Editing a nanobody against the addiction module toxin RelE

Target, a bacterial RelE toxin: MDWRVVYFREASGRSPVETFIDGLAIEEKVEITVGIDMLRSHGISLGRPWVAPLGKGLWELRIRSRRQLRILYFLHTEKTFVLLHGFVKKTREVPQSEIQIAARRMKQYLGR

Starting nanobody (VHH): EVQLVESGGGLVQAGGSLRLSCVASGITIENNALAWYRQPPGNERDWVATIIKSGTYYADSVKGRFTVSRDNAKNTLYLQMNSLEPEDTATYYCWDFLYQIWGQGTLVTVSS

Predicted structure:
């Protein structure tokens, strides 16, 4: 049975991750779709180099493309991954500012 | 030993068709995300098509002419190439996203 993947949505109904994906080139959109499908199919069995922990329940999904794409997410109850934040990684490490965005959204999701 | 082996390449006249095969050994490709890429002479490797559990995706340059498919029983990925053009001349590679492996490639030459 597949794992669930849901997108964090703001009060407006807009998903920041969907907005990020919509702005990508077609090859990058397909590659992110592959990454999300792998999460859905393999769940917590999906390991390096595809995913890595960032601490405090946050994870990064790594999409290898012309650019280094990242989707930050967490595992919620009931076998559900919640996609919080997407960005192009331009440094060796995930910038703290990107982690803070994801952490804020995780807190918002859990308070709902 | 884990391998992907492409075959079916060759010389074909413009307007013709070829079917490429990629046979996997040492792994099972059922439900894996798989792709075809091609490298034209003197150029970078370009994305062609991707198949995942839920669908297929194509580069604009091949859409409507190429079809990606798989046969899980034969552990084989296919690329059906129709209405071939000289610009399709390239070495074609298969790629498994989960195991992150390339095949050795099969050369397709399309003459005018």
């Amino acid at each position: 049975m597949d794992w669930r993947v849901v997108y964090f949505r703001e009060a407006s109904g807009r998903s920041p991750v969907e907005t990020f994906i919509d702005g990508l080139a077609i090859e990058e959109k397909v590659e992110i779709t592959v990454g999300i499908d792998m999460l859905r199919s393999h769940g917590i069995s999906l390991g390096r180099p595809w995913v890595a922990p960032l601490g405090k329940g946050l994870w990064e999904l790594r999409i290898r493309s012309r650019r280094q794409l990242r989707i930050l997410y967490f595992l919620h109850t009931e076998k559900t991954f919640v996609l919080l934040h997407g960005f192009v990684k331009k440094t060796r490490e995930v910038p703290q500012s990107e982690i803070q965005i994801a952490a804020r959204r995780m807190k918002q999701y859990l308070g709902r | 030993e884990v391998q992907l082996v492409e075959s079916g390449g060759g010389l074909v006249q413009a307007g013709g068709s070829l079917r490429l095969s990629c046979v996997a050994s040492g792994i099972t490709i059922e439900n894996n995300a798989l792709a075809w890429y091609r490298q034209p002479p003197g150029n970078e490797r370009d994305w062609v098509a991707t198949i995942i559990k839920s669908g297929t995706y194509y580069a604009d340059s091949v859409k409507g002419r190429f079809t990606v498919s798989r046969d899980n029983a034969k552990n084989t990925l296919y690329l059906q190439m129709n209405s071939l053009e000289p610009e399709d001349t390239a070495t074609y590679y298969c790629w498994d996203f989960l195991y992150q492996i390339w095949g050795q490639g099969t050369l397709v030459t399309v003459s005018s």

The site is a helical stretch of RelE that presents hydrophobic Ile26, Val30, Val34 and Met38 among polar Glu27, Glu31, Thr33, Asp37, Ser41 and His42. Nearby loops add Leu46, Pro49, Trp50 and Arg66. Residues are numbered sequentially along each chain, with no antibody numbering scheme. All structures and binding effects here are computed, and confirming them would take experiments.

In the starting model, the nanobody's framework Trp47 and CDR2 residues Thr50 and Tyr57 gather around RelE Val30, while Ala33 in CDR1 rests on RelE Val34. CDR3 covers the target's Val34, Met38 and Trp50. Each variant is made from the baseline, the best design so far, and compared with it.

1. F97L/Q100R decreases predicted affinity. In the baseline, CDR3 Phe97 lies against RelE Val34 and Trp50, and Gln100 also leans on that tryptophan. The variant cannot be placed reliably on the target, so its new contacts are unknown. Leucine offers less flat surface than phenylalanine, and arginine adds length and a positive charge. Either could disturb the fit around RelE Trp50, and neither edit is kept.

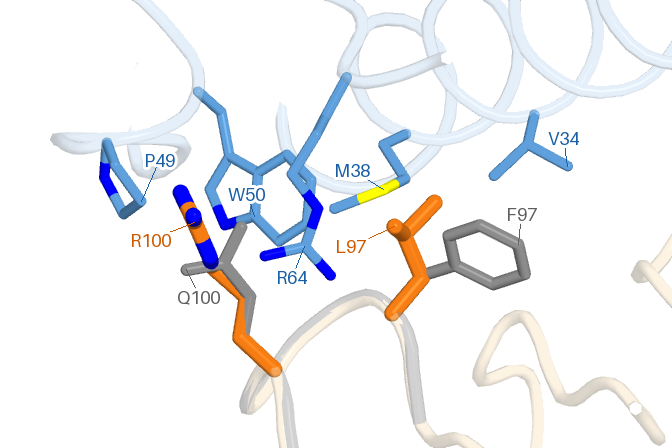
F97L/Q100R laid onto the baseline pose near RelE Val34, Trp50 and Arg64, with old side chains gray, new ones orange and target residues blue. Throughout, dashed lines are the polar contacts of just the one model drawn; the text counts only contacts that most of the models share.

2. With T50S/S54F, the nanobody is predicted to bind worse. Its Thr50 normally touches RelE Val30, while Ser54 only grazes RelE Asp37. Serine at 50 lacks threonine's methyl group, and phenylalanine at 54 brings a large nonpolar ring toward a charged patch. Both are plausible costs, but the model gives no dependable binding geometry to tell them apart. The baseline stays.

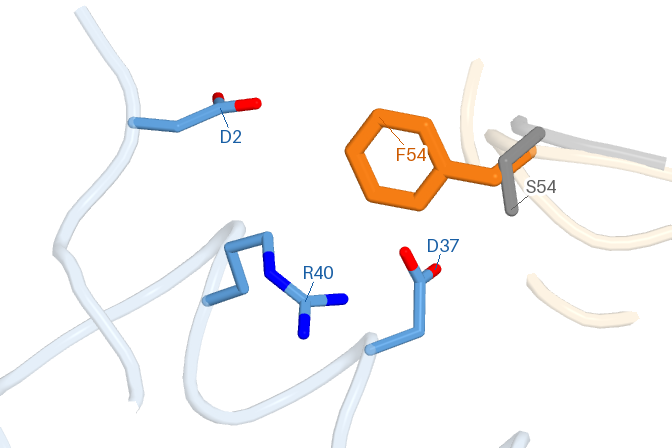
S54F laid onto the baseline pose, with RelE Asp2, Asp37 and Arg40.

3. F97Y increases predicted affinity. Tyrosine keeps the contacts that phenylalanine made with RelE Val34 and Trp50, and the model adds a hydrogen bond to that tryptophan involving the backbone. A salt bridge from nanobody Lys53 to RelE Asp2 disappears, yet the net effect is favorable. The position seems to suit an aromatic ring with a polar tip, which fits a surface where hydrophobic and polar residues meet. This edit stands alone, so it gets the credit, and Tyr97 enters the baseline.

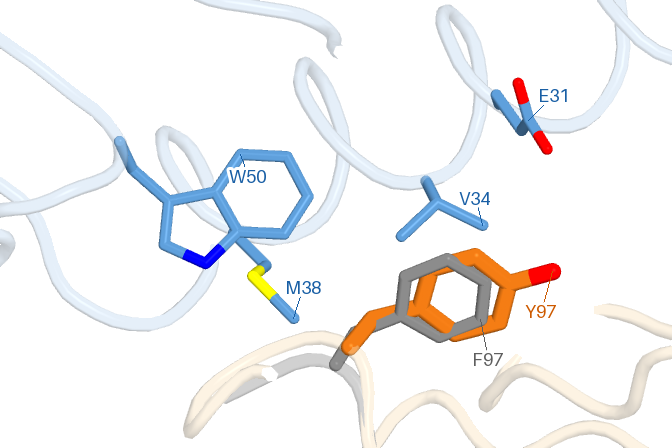
F97Y with RelE Glu31, Val34, Met38 and Trp50.

4. Predicted affinity decreases sharply with Y57F/L98V. In the baseline, CDR2 Tyr57 sits against RelE Val30 and CDR3 Leu98 against RelE Met38. The edits look conservative, removing a hydroxyl and shortening a hydrophobic side chain, but the complex no longer settles into a trustworthy arrangement. Valine branches close to the backbone and may fall short of the methionine, though the lost hydroxyl could matter too. Both edits are dropped.

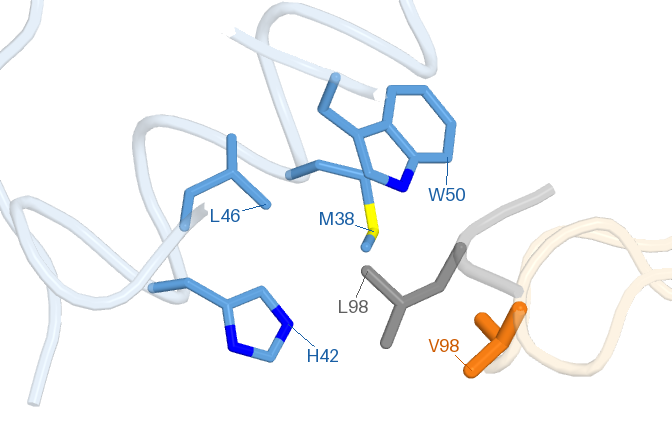
L98V with RelE Met38, His42, Leu46 and Trp50.

5. L98F/Y99N is predicted to bind better. Where Leu98 met only RelE Met38, Phe98 reaches His42 as well, and an aromatic ring is a reasonable partner for both methionine and histidine. Nanobody position 99 has no lasting contact with the target as either tyrosine or asparagine. The wider contact at 98 is the visible change, but Asn99 could be influencing the shape of CDR3, so the gain belongs to the pair. Both are carried forward.

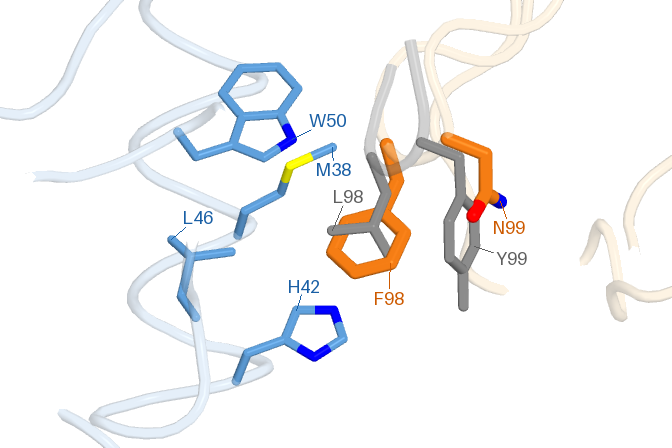
L98F/Y99N with RelE Met38, His42, Leu46 and Trp50.

6. T50R/Y97N brings a large decrease in predicted affinity. Nanobody Thr50 and Tyr97 cover RelE Val30 and Val34 respectively, about one helical turn apart. The variant puts a long, charged side chain at the first and a short, polar one at the second, and its position on the target becomes uncertain. Losing nonpolar cover over both valines is a likely explanation, although the share of each edit is unknown. The baseline is retained.

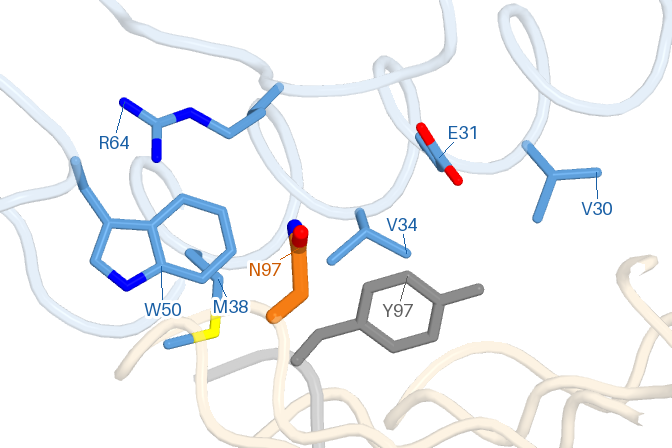
Y97N with RelE Val30, Glu31, Val34 and Trp50.

7. I52L leaves predicted affinity essentially unchanged. In the current baseline, CDR2 Ile52 only brushes RelE Thr33 and Val34. Leucine has the same size but branches farther from the backbone, and it makes fuller contact with both. That closer fit brings no clear benefit in this variant, so the baseline keeps isoleucine.

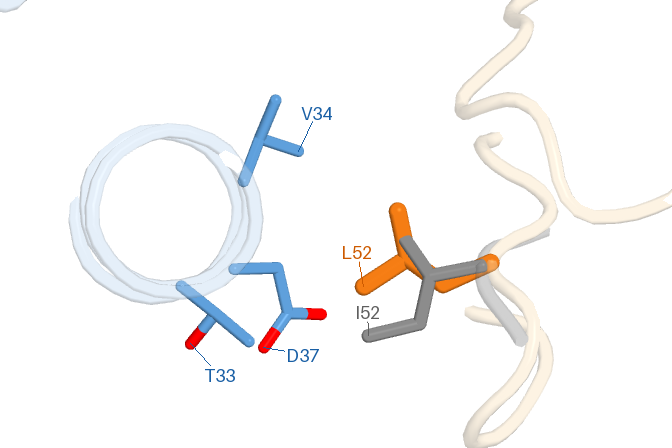
I52L with RelE Thr33, Val34 and Asp37.

8. The I52F/Y57G variant is predicted to bind worse. Phe52 spreads over RelE Val30, Thr33 and Val34, well beyond the light touch of isoleucine. Meanwhile, glycine at 57 gives up nearly all the contact that tyrosine had with RelE Val30, and it may make the backbone more flexible. The new ring apparently does not make up for the missing one, or it may carry a cost of its own. Neither edit is adopted.

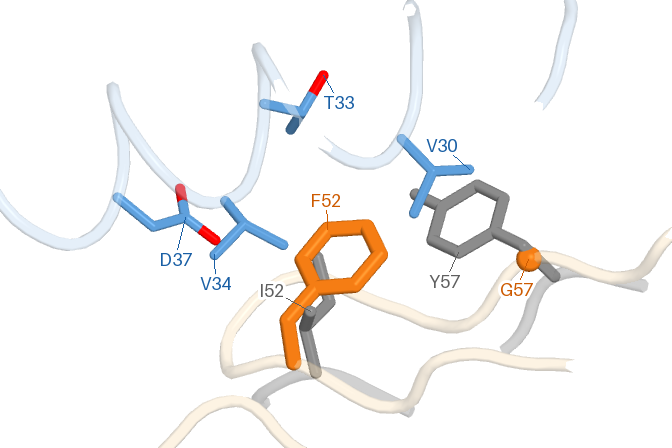
I52F/Y57G with RelE Val30, Thr33, Val34 and Asp37.

9. E30S makes no real difference to predicted affinity. This CDR1 position has no persistent contact with RelE as glutamate or as serine. Removing a negative charge might be expected to help against a helix with several acidic residues, but this one is probably too far from them to matter. Nanobody Glu30 stays.

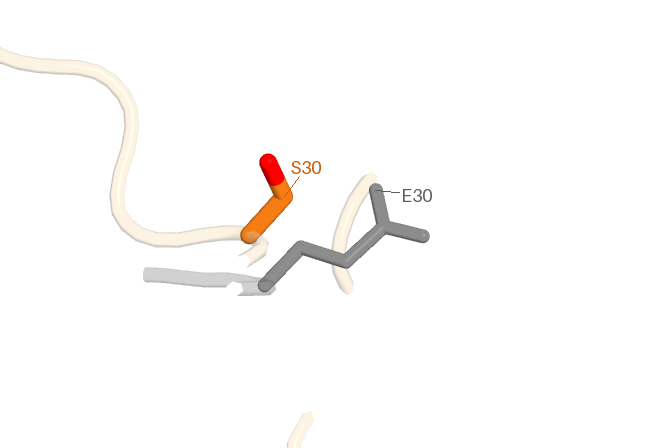
E30S, with no RelE residue close enough to be drawn.

10. S54E/Q100R is predicted to bind about as well as the baseline. Nanobody Ser54 has no stable target contact here, and Glu54 only just reaches RelE Arg40. Arg100 lies against RelE Pro49 and Trp50, where glutamine merely skims the proline, but it also brings its positive charge close to RelE Arg64. Added contact and repulsion may cancel. This result hints that F97L was the costlier edit in variant 1, though the backgrounds differ. The baseline does not change.

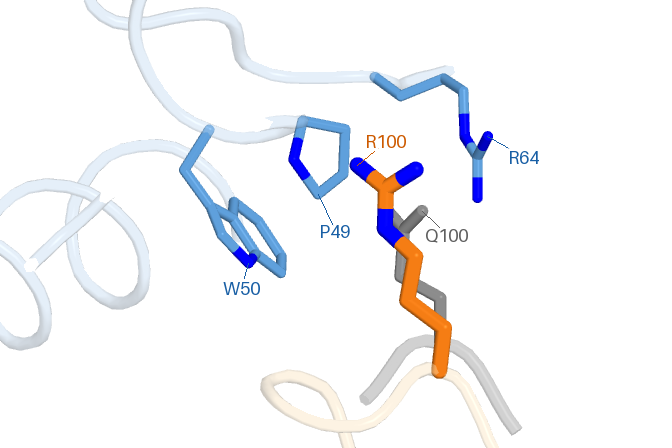
Q100R with RelE Pro49, Trp50 and Arg64.

11. With T50I/F98W, the nanobody is predicted to bind much worse. The baseline has Thr50 against RelE Val30 and Phe98 against RelE Met38 and His42. Both replacements are bulkier, and no credible docked structure emerges. Tryptophan may be too large for the space beside the methionine, or isoleucine may fit poorly where threonine's hydroxyl was. Extra hydrophobic bulk is evidently no guarantee of a better fit, and the pair is discarded.

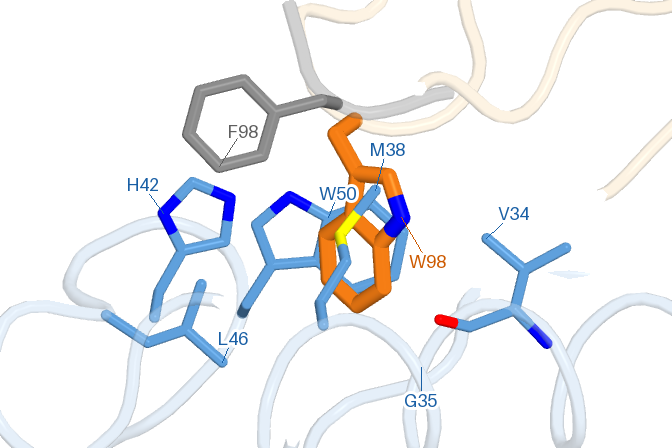
F98W laid onto the baseline pose, with RelE Val34, Met38, His42 and Trp50.

12. A33F/F98Q decreases predicted affinity by a wide margin. Nanobody Ala33 sits on RelE Val34, whereas Phe33 contacts Asp37 and Met38 instead. Gln98 still meets RelE Met38 but loses His42. Elsewhere, nanobody Ile52 closes on RelE Val34, Ser54 and Tyr97 gain hydrogen bonds to RelE Asp37 and Glu31 respectively, and Trp47 loses RelE Ile26. Such scattered changes suggest that the whole nanobody shifts, perhaps to accommodate the ring at 33. The new hydrogen bonds do not rescue it, and the baseline stands.

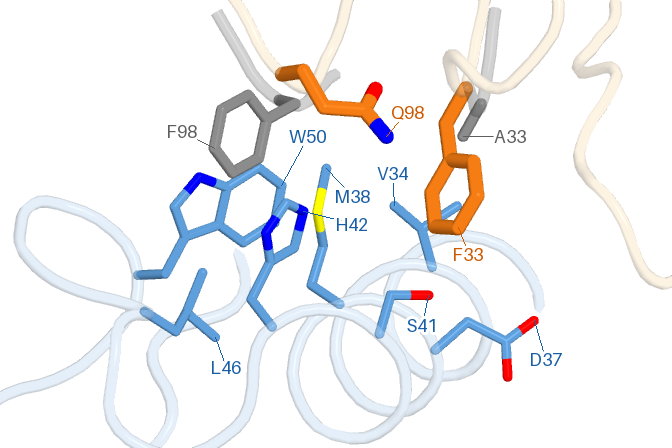
A33F/F98Q with RelE Val34, Asp37, Met38 and His42.

13. Predicted affinity holds roughly steady with I52L/F98L. Leu52 again fits more closely than isoleucine against RelE Thr33 and Val34, and Leu98 now reaches both RelE Met38 and His42, just as phenylalanine does. Since I52L alone was neutral, leucine and phenylalanine appear about equally suitable at 98 in this background. That is a reason not to attribute the gain in variant 5 to the aromatic ring alone. These edits are not carried forward.

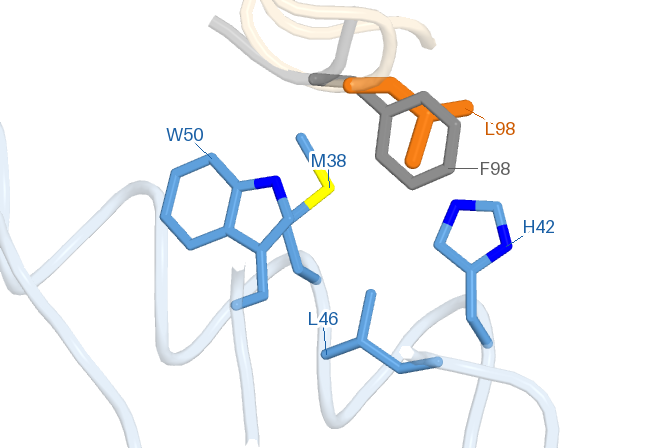
F98L with RelE Met38, His42, Leu46 and Trp50.

14. T28N has no appreciable effect on predicted affinity. It exchanges one small polar residue for another in CDR1, and neither engages RelE consistently. Like nanobody position 30, this spot appears to lie outside the working interface. The baseline keeps Thr28.

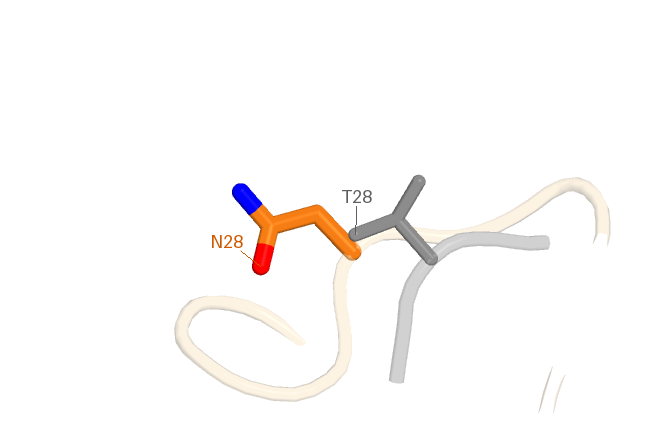
T28N, with no RelE residue near enough to be shown.

15. For I52L/G55N, predicted affinity increases. Leu52 replaces isoleucine's faint contacts with firmer ones to RelE Thr33 and Val34, and it now reaches Asp37. Next to it, nanobody Lys53 forms a salt bridge with that aspartate. Position 55 has no sustained target contact before or after the edit. Because I52L alone was neutral, Asn55 probably helps indirectly, perhaps by favoring a CDR2 shape that presents Leu52 and Lys53 to the helix. G55N is not tried alone, so the benefit may need both edits, and both join the baseline.

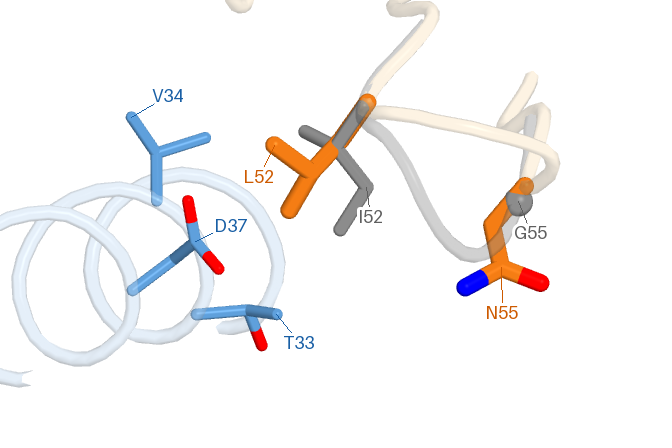
I52L/G55N with RelE Thr33, Val34 and Asp37.

16. A33P/K53Y is predicted to bind far worse. Pro33 keeps alanine's contact with RelE Val34 and adds Met38. Tyr53 lies against RelE Asp37 and hydrogen bonds to it, but the salt bridge is gone, and nanobody Leu52 loses RelE Thr33. A neutral ring may be a poor substitute for lysine opposite a carboxylate, and proline may strain the end of CDR1. Their effects cannot be separated, and neither is kept.

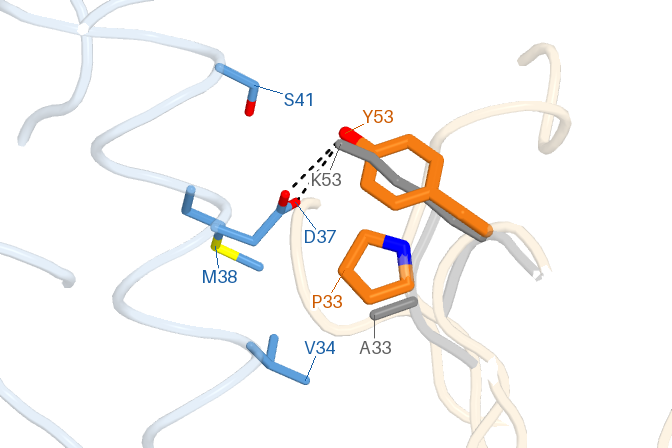
A33P/K53Y with RelE Val34, Asp37, Met38 and Ser41.

The best design overall is variant 15, which carries I52L/G55N/F97Y/L98F/Y99N. It is predicted to bind far better than the starting nanobody, and its interface is modelled with confidence.

Final sequence: EVQLVESGGGLVQAGGSLRLSCVASGITIENNALAWYRQPPGNERDWVATILKSNTYYADSVKGRFTVSRDNAKNTLYLQMNSLEPEDTATYYCWDYFNQIWGQGTLVTVSS

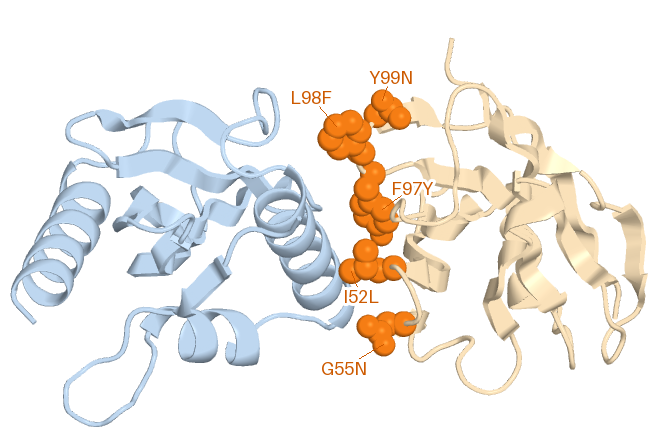
The whole final complex, with RelE pale blue, the nanobody pale orange and side chains that differ from the start as orange spheres.

The predictions favor close nonpolar cover along the RelE helix. Nanobody Trp47, Thr50 and Tyr57 surround RelE Val30, with Trp47 also reaching Ile26 and Glu27. Small Ala33, aliphatic Leu52 and aromatic Tyr97 share RelE Val34, and tyrosine is preferred to phenylalanine at 97. Position 98 suits phenylalanine or leucine against RelE Met38 and His42. In the final model, Phe98 also makes a backbone hydrogen bond with RelE Trp50, and Gln100 rests against that tryptophan.

Around this core, the favored design matches the target's charges. Nanobody Lys53 pairs with RelE Asp37, framework Tyr37 hydrogen bonds to RelE Glu27 and Glu31, and framework Glu44 and Asp46 form salt bridges with RelE Arg66, although the framework contacts at 37, 44 and 46 are never probed by an edit. Asn55 and Asn99 are worth retaining as parts of favorable pairs, while the edits at nanobody positions 28 and 30 offer nothing.

The predictions argue against bulk or proline at nanobody position 33, replacing Thr50 or Tyr57, removing the ring at 97, valine, glutamine or tryptophan at 98, and giving up the charge at 53. Each of these warnings comes from paired edits, so it marks a risk and does not establish a single cause.